Antibody mutations against a DUF4326 domain-containing protein

The target was a DUF4326 domain-containing protein from Actinomycetes: MMAKRIQMSRQHPWRADNPDAVRVDRNTKWGNPFRVGVNAFNRANAVDQFREMVMRPGRSFGGFREQVRTDLAGRDLACWCPLDQPRHADVLLEIANS

The starting antibody Fv, with each chain numbered sequentially, was: VH: EVQLQESGAELMKPGASVKISCKATGYSLTPFFIEWIKQRPGHSLEWIGEIILWFDKIYYNEKVKGKVTFTADASSNTAYMQLSSLTSEDSAVYYCARGVSPIAYWGQGTTLTVSS VL: DIELTQSPATLSVTPGDSVSLSCRASQSVSNYLHWYQQKSHESPRLLIKYANKLHSGIPSRFSGSGSGTDFTLSINSVETEDFGVYFCQQEISDEYTFGGGTKLDIK

Folding the sequences together gives this model.
């Protein structure tokens, strides 16, 4: 079974349809601190910067990656971004399920 | 584009303290690693340490513990390095640098001269 | 600390020559090895990241290879703006270290 991204919506009951999904938006510890127009050029750049940050070797992010594996493996990840666009949740899925 | 601007050259006496600033323009410092690097004339680059505001973390090279203090002010988008108890061995160019991984963007350097 | 030993210390070449610069680590750094160029009176500039990935805006005549402990920076057809000092840097440990540098001089 392949874990996937879920798009959050205020108009649709996404949590009822996906009761085991974990939120990874900016209001969670899993959020991407890189925002378009603030510290990123576009969404792809924001995701690339997130990847480079969380993949940094050594103890600073080894513990973060281990927490991602412990808490997120096999879980669907919910964020606001449309599913057809790149998102930092894709990086989290990669870490959690590798 | 990210730019890091450091404070100007400093001429200091032994025993004094100095605070070097590193102001980022174009982007917020908050999610970035700010690295501090020392280069004495004719020598290689020496990593002093880093500050990461987003995670409230500071790491010092063990060789400089007690000599160096990092701070930052998110509202002014500026990082600082304070050197205390200056000696002639502290005479060097000091860089602030930034990168998510690896170190990619460098300030212009601050020349510190410690002379009697 | 992980020591990075660069060789040669100085390399004298004529523009148009192709050169290779060596960096050897005292223990494995996997592919967490980066290359920087520093011209006289300038800040370092990132050239190669993760052993073999060209940084954005760097000319394709620069390339990197190696993994583990032995790394090479290659410059195909050196240009006059390439003269300066080249440093390798490891990012695998929590205390980053740089090599002693290789000075690329005009012959």
């Amino acid at each position: 079974m392949m874990a996937k991204r879920i798009q959050m919506s205020r108009q649709h009951p996404w949590r009822a349809d996906n009761p085991d999904a974990v939120r990874v938006d900016r209001n969670t510890k899993w959020g991407n601190p890189f925002r378009v127009g603030v510290n990123a050029f576009n969404r792809a750049n924001a995701v690339d910067q997130f990847r480079e940050m969380v993949m940094r070797p050594g103890r600073s992010f080894g513990g973060f990656r281990e927490q991602v594996r412990t808490d997120l493996a096999g879980r669907d990840l919910a964020c606001w971004c449309p599913l057809d666009q790149p998102r930092h949740a894709d990086v989290l899925l990669e870490i959690a399920n590798s | 584009e990210v730019q890091l601007q450091e404070s100007g050259a400093e001429l200091m006496k032994p025993g004094a303290s100095v605070k070097i600033s590193c102001k980022a323009t174009g982007y917020s410092l908050t999610p970035f690693f700010i690295e501090w690097i020392k280069q004495r004339p004719g020598h290689s680059l020496e990593w002093i340490g880093e500050i990461i505001l987003w995670f409230d973390k500071i790491y010092y090279n063990e060789k400089v513990k007690g000599k160096v203090t990092f701070t930052a002010d998110a509202s002014s988008n500026t990082a600082y390095m304070q050197l205390s108890s200056l000696t002639s061995e502290d005479s060097a160019v000091y860089y602030c640098a930034r990168g998510v991984s690896p170190i990619a963007y460098w300030g212009q350097g601050t020349t510190l001269t410690v002379s009697s | 600390d992980i020591e990075l030993t660069q060789s040669p210390a100085t390399l004298s070449v004529t523009p148009g020559d192709s050169v290779s610069l060596s960096c050897r680590a005292s223990q494995s750094v996997s592919n967490y090895l980066h290359w920087y160029q520093q011209k006289s009176h300038e800040s370092p500039r990132l050239l190669i990241k993760y052993a073999n990935k060209l940084h954005s805006g760097i000319p394709s005549r620069f390339s990197g290879s190696g993994s583990g402990t032995d790394f090479t920076l290659s410059i195909n057809s050196v240009e006059t703006e390439d003269f300066g000092v080249y440093f390798c840097q490891q990012e695998i440990s929590d205390e980053y270290t740089f090599g002693g540098g290789t000075k690329l001089d005009i012959k």

All structures and binding changes came from a prediction model, and none was measured in the lab.

Trial 1 made heavy-chain Y27I in CDR-H1 of the starting antibody, which the model could not place reliably on the target. Predicted binding was about the same. The mutant could not be placed either, and the starting antibody remained the parent sequence.

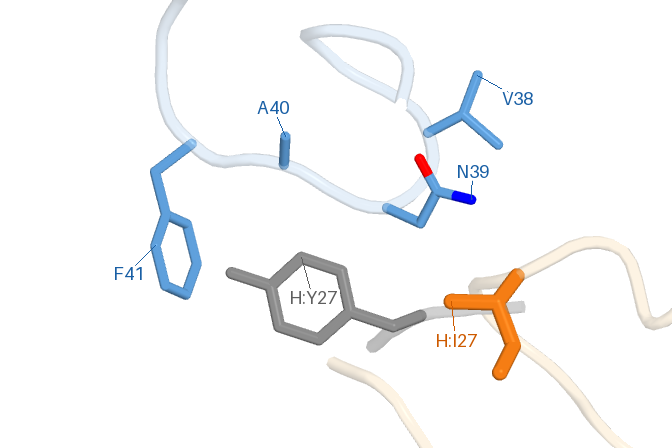
Heavy-chain Y27I, with the old side chain gray, the new one orange, and target V38, N39, A40 and F41 blue. In every panel, a dashed line is a polar contact in that particular model; the text goes by what most predictions agree on, which may be fewer bonds.

Trial 2 made heavy-chain F55Y in CDR-H2, where the phenylalanine had no assignable contacts. This was a predicted gain and was carried forward. The antibody now docked, with Y55 lying against target G63 and F64 and hydrogen-bonding to Q67 and the G63 backbone. The added hydroxyl probably helped settle an orientation.

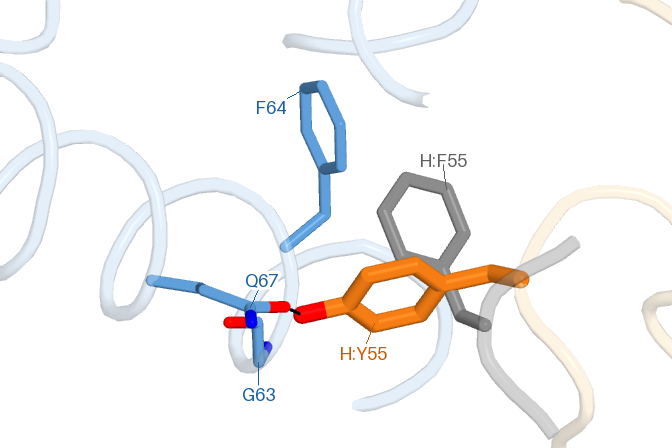
Heavy-chain F55Y by target G63, F64 and Q67, with the old binder laid onto the new pose.

Trial 3 combined heavy-chain Y59W in CDR-H2 and S101F in CDR-H3. Y59 had rested on target R59 and S60, hydrogen-bonding to the R59 backbone, while S101 grazed target E52. The mutant was a poorer predicted binder and was dropped. It had no reliable placement, perhaps because one or both larger rings did not fit.

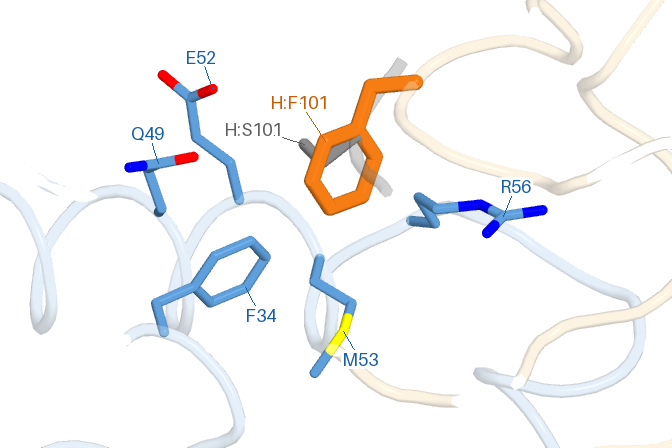
Heavy-chain S101F with target F34, Q49, E52, M53 and R56.

Trial 4 paired heavy-chain G99A in CDR-H3 with light-chain E91N in CDR-L3. G99 had no stable contact, whereas E91 formed a salt bridge with target R56. The result was more likely to bind, by the model, and became the parent sequence. A99 stayed off the target, N91 only brushed target P57, and heavy-chain Y55 gained contact with target F61. These contacts did not clearly explain a gain that cost a salt bridge.

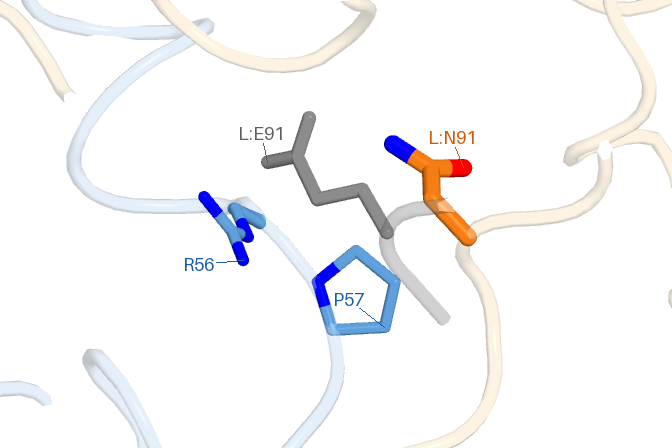
Light-chain E91N with target R56 and P57.

Trial 5 made heavy-chain Y55W and, in CDR-L3, light-chain D94N. Y55 had packed against target F61 and F64, and D94 held target R59 by a salt bridge and a hydrogen bond to its backbone. Predicted binding hardly moved, and neither mutation was kept. W55 retained both aromatic partners and reached target Q67, while N94 kept the hydrogen bond without the salt bridge. Either both were tolerated or their effects cancelled.

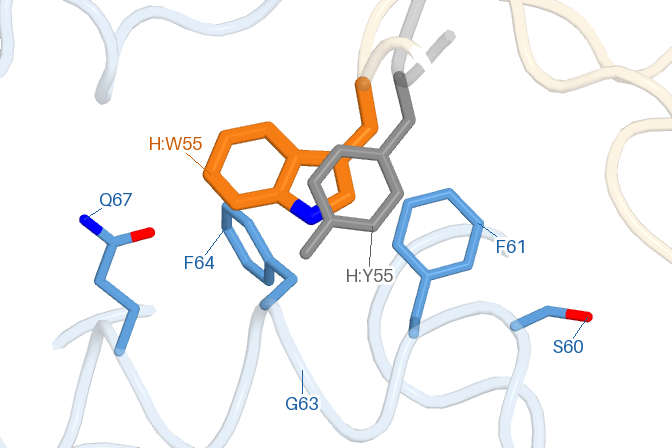
Heavy-chain Y55W with target F61, F64 and Q67.

Trial 6 made heavy-chain P31W in CDR-H1 and I52F in CDR-H2. P31 had sat against target P33 and F34, and I52 lightly touched S60 and F61. A large predicted loss ruled the pair out. W31 met target K29, G31 and P33 but not F34, and F52 met F61. The extra bulk may have shifted the antibody.

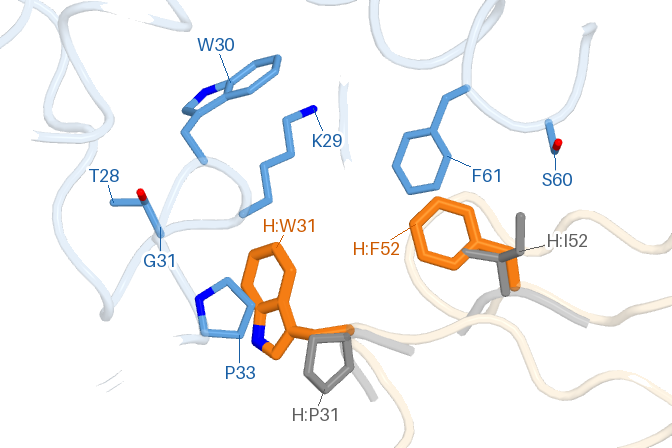
Heavy-chain P31W and I52F by target K29, G31, P33 and F61, with the old binder laid onto the new pose.

Trial 7 combined heavy-chain F33Y and Y59F with light-chain Y96S. F33, in CDR-H1, had contacted target M53, R56 and F61; Y59 lay on R59 and S60; and Y96, in CDR-L3, hydrogen-bonded to R56. The mutant was about as likely to bind, by the model, so the parent sequence stood. F59 kept its packing, but S96 lost target R56, and heavy-chain E35 lost its salt bridge to it. A new hydrogen bond from Y33 to that arginine may have compensated.

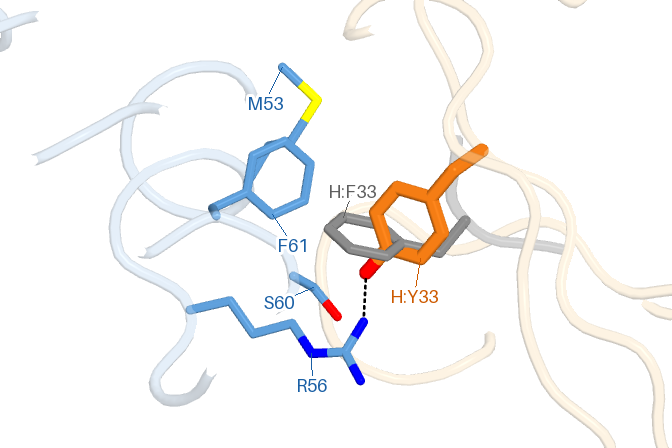
Heavy-chain F33Y with target M53, R56 and F61.

Trial 8 made light-chain D94E, lengthening the acid paired with target R59. This was a predicted loss and was discarded. E94 still touched R59 and hydrogen-bonded through its own backbone, but the salt bridge was gone. Since asparagine had also lacked that bridge, the short side chain's fit to the target backbone may have mattered more than charge.

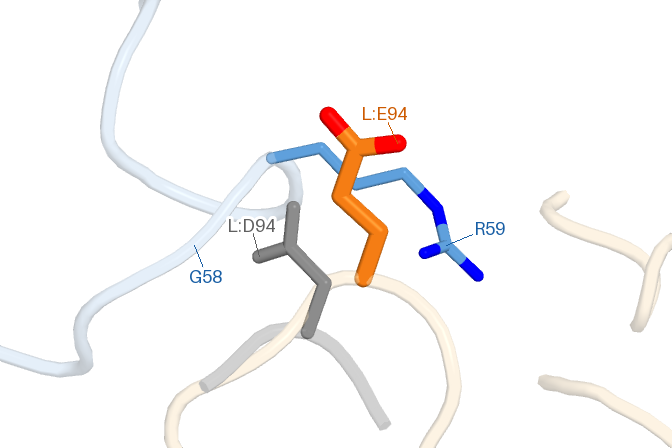
Light-chain D94E with target G58 and R59.

Trial 9 made heavy-chain E50K and Y55Q in CDR-H2 and light-chain I92K in CDR-L3. E50 had formed a salt bridge with target R56 and a hydrogen bond with S60, Y55 contacted F61 and F64, and I92 contacted P57. The mutant was far less likely to bind, by the model, and was rejected. It did not dock reliably. Lysines near the target's arginines were a plausible cause, though the lost ring could also have contributed.

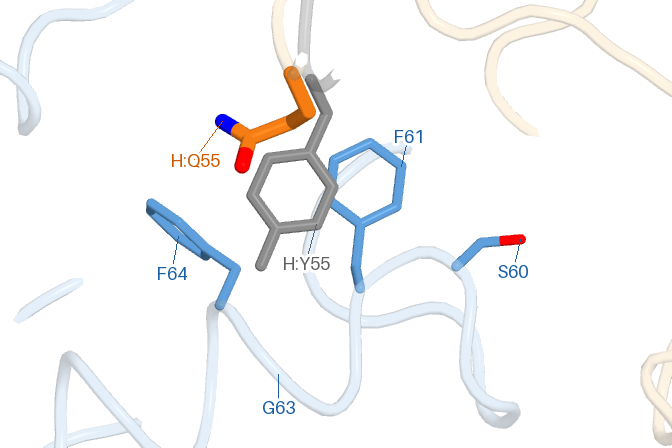
Heavy-chain Y55Q with target S60, F61, G63 and F64.

Trial 10 made light-chain N91E, restoring glutamate where asparagine had brushed target P57. The reversion was a poorer predicted binder, so N91 stayed. The salt bridge to target R56 returned, but heavy-chain V100 lost contact with target M53. With heavy-chain E35 and E50 already serving R56, another acid may have added little while disturbing nearby packing.

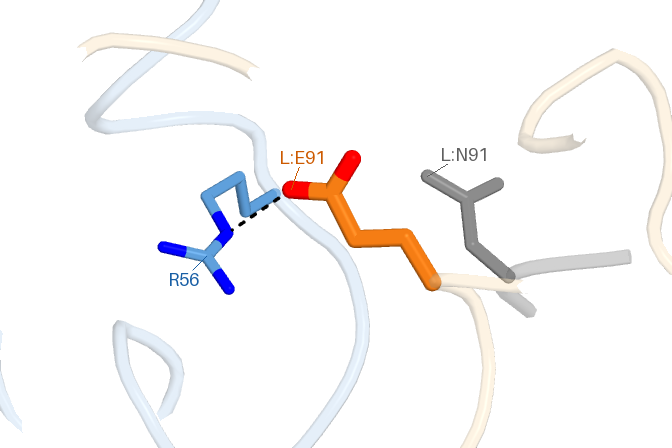
Light-chain N91E with target R56.

Trial 11 made heavy-chain F33V, Y55D and Y59L. Between them, these rings had covered target M53, R56, R59, S60, F61 and F64. The outcome was a predicted loss, leaving the parent sequence unchanged. V33 kept only target F61, D55 had no stable contact, and L59 merely grazed S60. The smaller side chains probably covered too little surface, though none could be blamed alone.

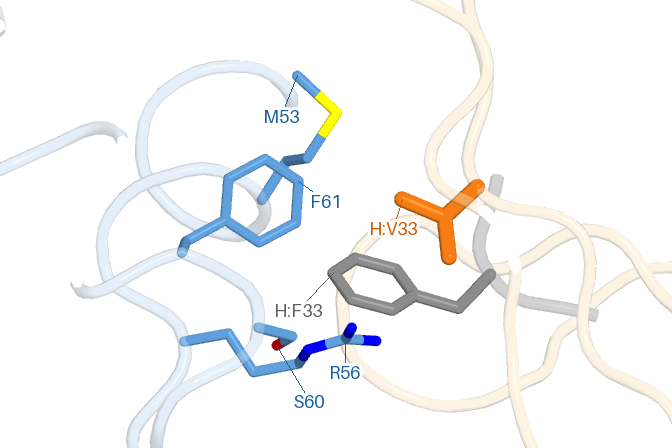
Heavy-chain F33V with target M53, R56 and F61.

Trial 12 paired heavy-chain I52V with light-chain D94R. I52 had skimmed target S60 and F61, and D94 gripped R59. This was a much poorer predicted binder and was set aside. No dependable complex emerged. Repulsion between the new arginine and target R59 seemed likely, but it was not tested separately.

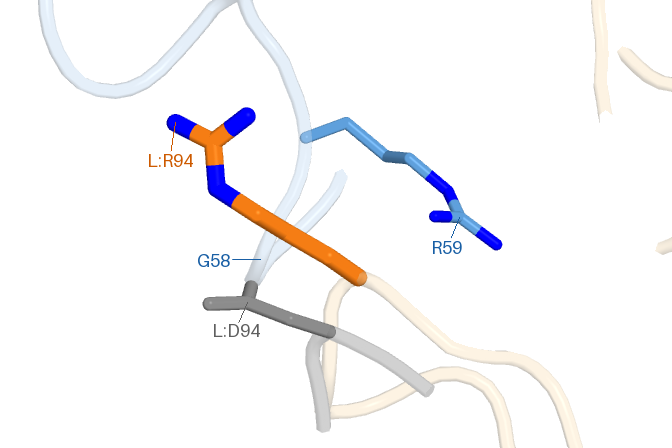
Light-chain D94R with target G58 and R59.

Trial 13 combined heavy-chain F33L with light-chain Y32D in CDR-L1 and K49M in the framework. F33 had contacted target M53, R56 and F61, Y32 lay against P57, and K49 just reached E52. The set gave a predicted loss and was not kept. L33 lost target M53, D32 scarcely met P57, and M49 made no stable contact. Heavy-chain V100 also lost target E52 and M53, suggesting that packing had loosened broadly.

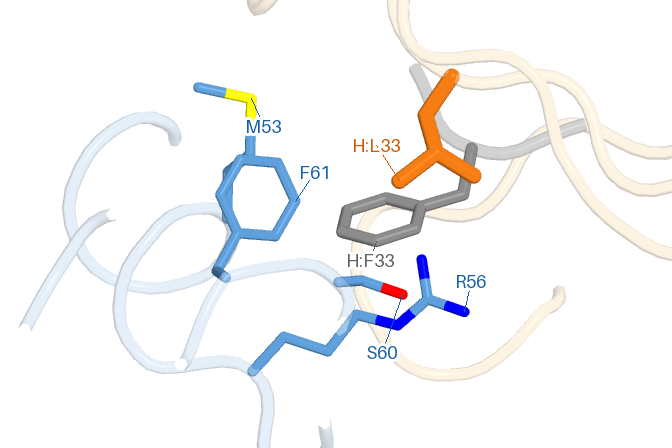
Heavy-chain F33L with target M53, R56 and F61.

Trial 14 made heavy-chain F33Y, I52F and Y59V, at positions that together had touched target M53, R56, R59, S60 and F61. The predicted loss was large, and the parent sequence stayed. The model found no reliable placement. Y33 had been tolerated earlier, whereas F52 had appeared in another large loss, so crowding at position 52 was a reasonable but unproven explanation.

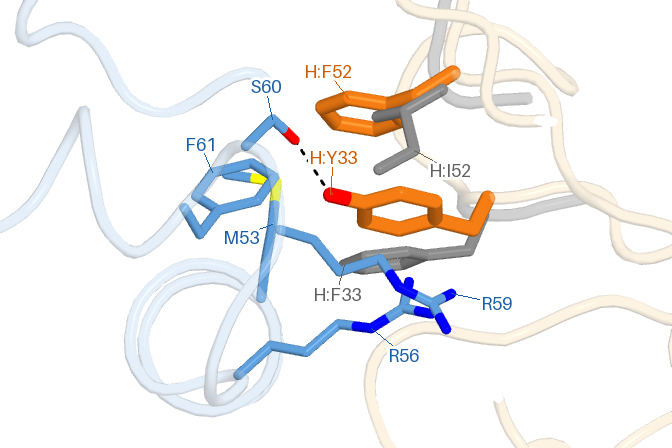
Heavy-chain F33Y and I52F with target M53, R56, R59, S60 and F61.

Trial 15 made heavy-chain W54Y in CDR-H2, where tryptophan had rested on target P33. The mutant was a better predicted binder and became the parent sequence. Y54 kept that contact, while heavy-chain Y55 lost target F64. The smaller ring may have fitted more easily, but the contacts did not explain the gain.

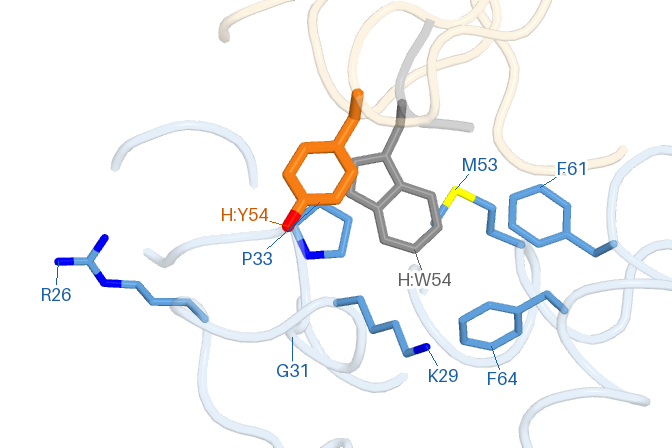
Heavy-chain W54Y with target G31, P33, F61 and F64.

Trial 16 combined heavy-chain S28D in CDR-H1 and I103P in CDR-H3 with light-chain E95T in CDR-L3. S28 and I103 had no stable contacts, and E95 grazed target R59. This was a predicted gain, and all three were carried forward. D28 brushed target V38 and N39, while P103 and T95 made no stable contact. Heavy-chain V100 and S101 gained hydrogen bonds from their backbones to target R56, and heavy-chain F33 regained target M53. Proline may have shaped CDR-H3 favorably, though its effect was not isolated.

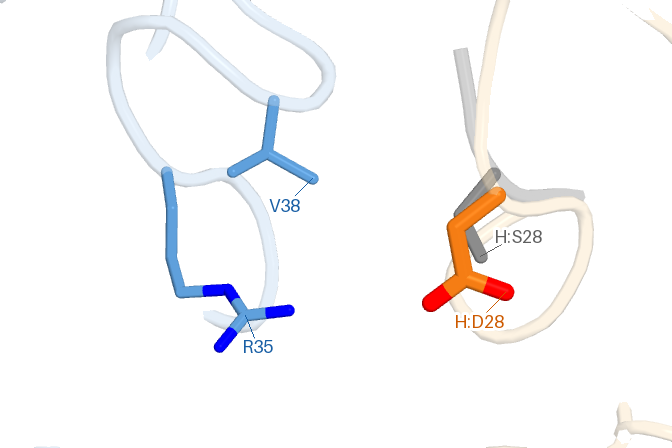
Heavy-chain S28D with target R35 and V38.

Trial 17 made heavy-chain Y55I and S101F. Y55 had by then settled against target P33, M53 and F61, while S101 touched E52 and hydrogen-bonded to R56. The mutant was less likely to bind, by the model, and was dropped. I55 met target S60, F61 and F64, and F101 met E52, R56 and P57 without the hydrogen bond. Heavy-chain F33 also lost target R56, so the new packing apparently did not replace what was lost.

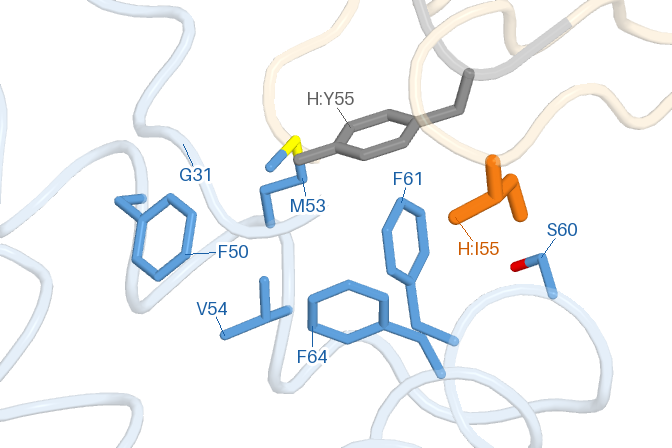
Heavy-chain Y55I with target M53, S60, F61 and F64.

The best design came from trial 16 and carried heavy-chain S28D, W54Y, F55Y, G99A and I103P with light-chain E91N and E95T. It was a far better predicted binder than the start, with a moderately confident interface. Its sequence was: VH: EVQLQESGAELMKPGASVKISCKATGYDLTPFFIEWIKQRPGHSLEWIGEIILYYDKIYYNEKVKGKVTFTADASSNTAYMQLSSLTSEDSAVYYCARAVSPPAYWGQGTTLTVSS VL: DIELTQSPATLSVTPGDSVSLSCRASQSVSNYLHWYQQKSHESPRLLIKYANKLHSGIPSRFSGSGSGTDFTLSINSVETEDFGVYFCQQNISDTYTFGGGTKLDIK

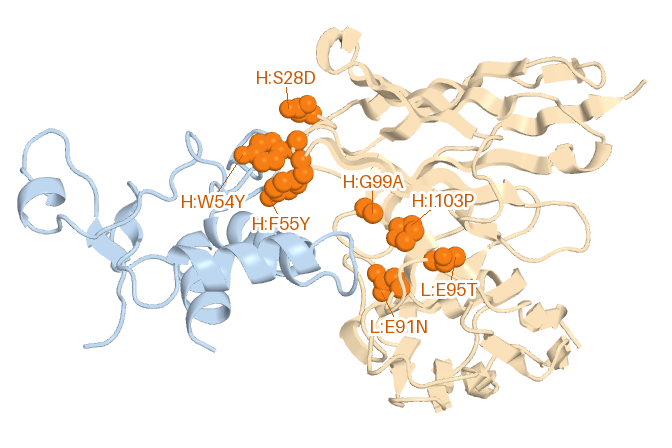
The final complex, with the target pale blue, the binder pale orange and the mutated side chains as orange spheres.

The predictions favored a binder built around target R56, with acids at heavy-chain 35 and 50, a ring at heavy-chain 33, and hydrogen bonds from light-chain Y96 and the CDR-H3 backbone. Target R59 suited a short aspartate at light-chain 94 and an aromatic at heavy-chain 59. Light-chain Y32 and I92 covered target P57, and light-chain K49 and Y50 gave target E52 polar partners. The target's hydrophobic P33, F34, M53 and F61 were covered by heavy-chain P31, F32, F33, I52 and V100, along with heavy-chain 54 and 55, where single mutations supported tyrosine.

The predictions disfavored glutamate at light-chain 91 or 94. Less certainly, because those mutations came in groups, they argued against positive charges near the target's arginines, bulky rings at heavy-chain 31, 52 or 101, and non-aromatic side chains at heavy-chain 33, 55 or 59.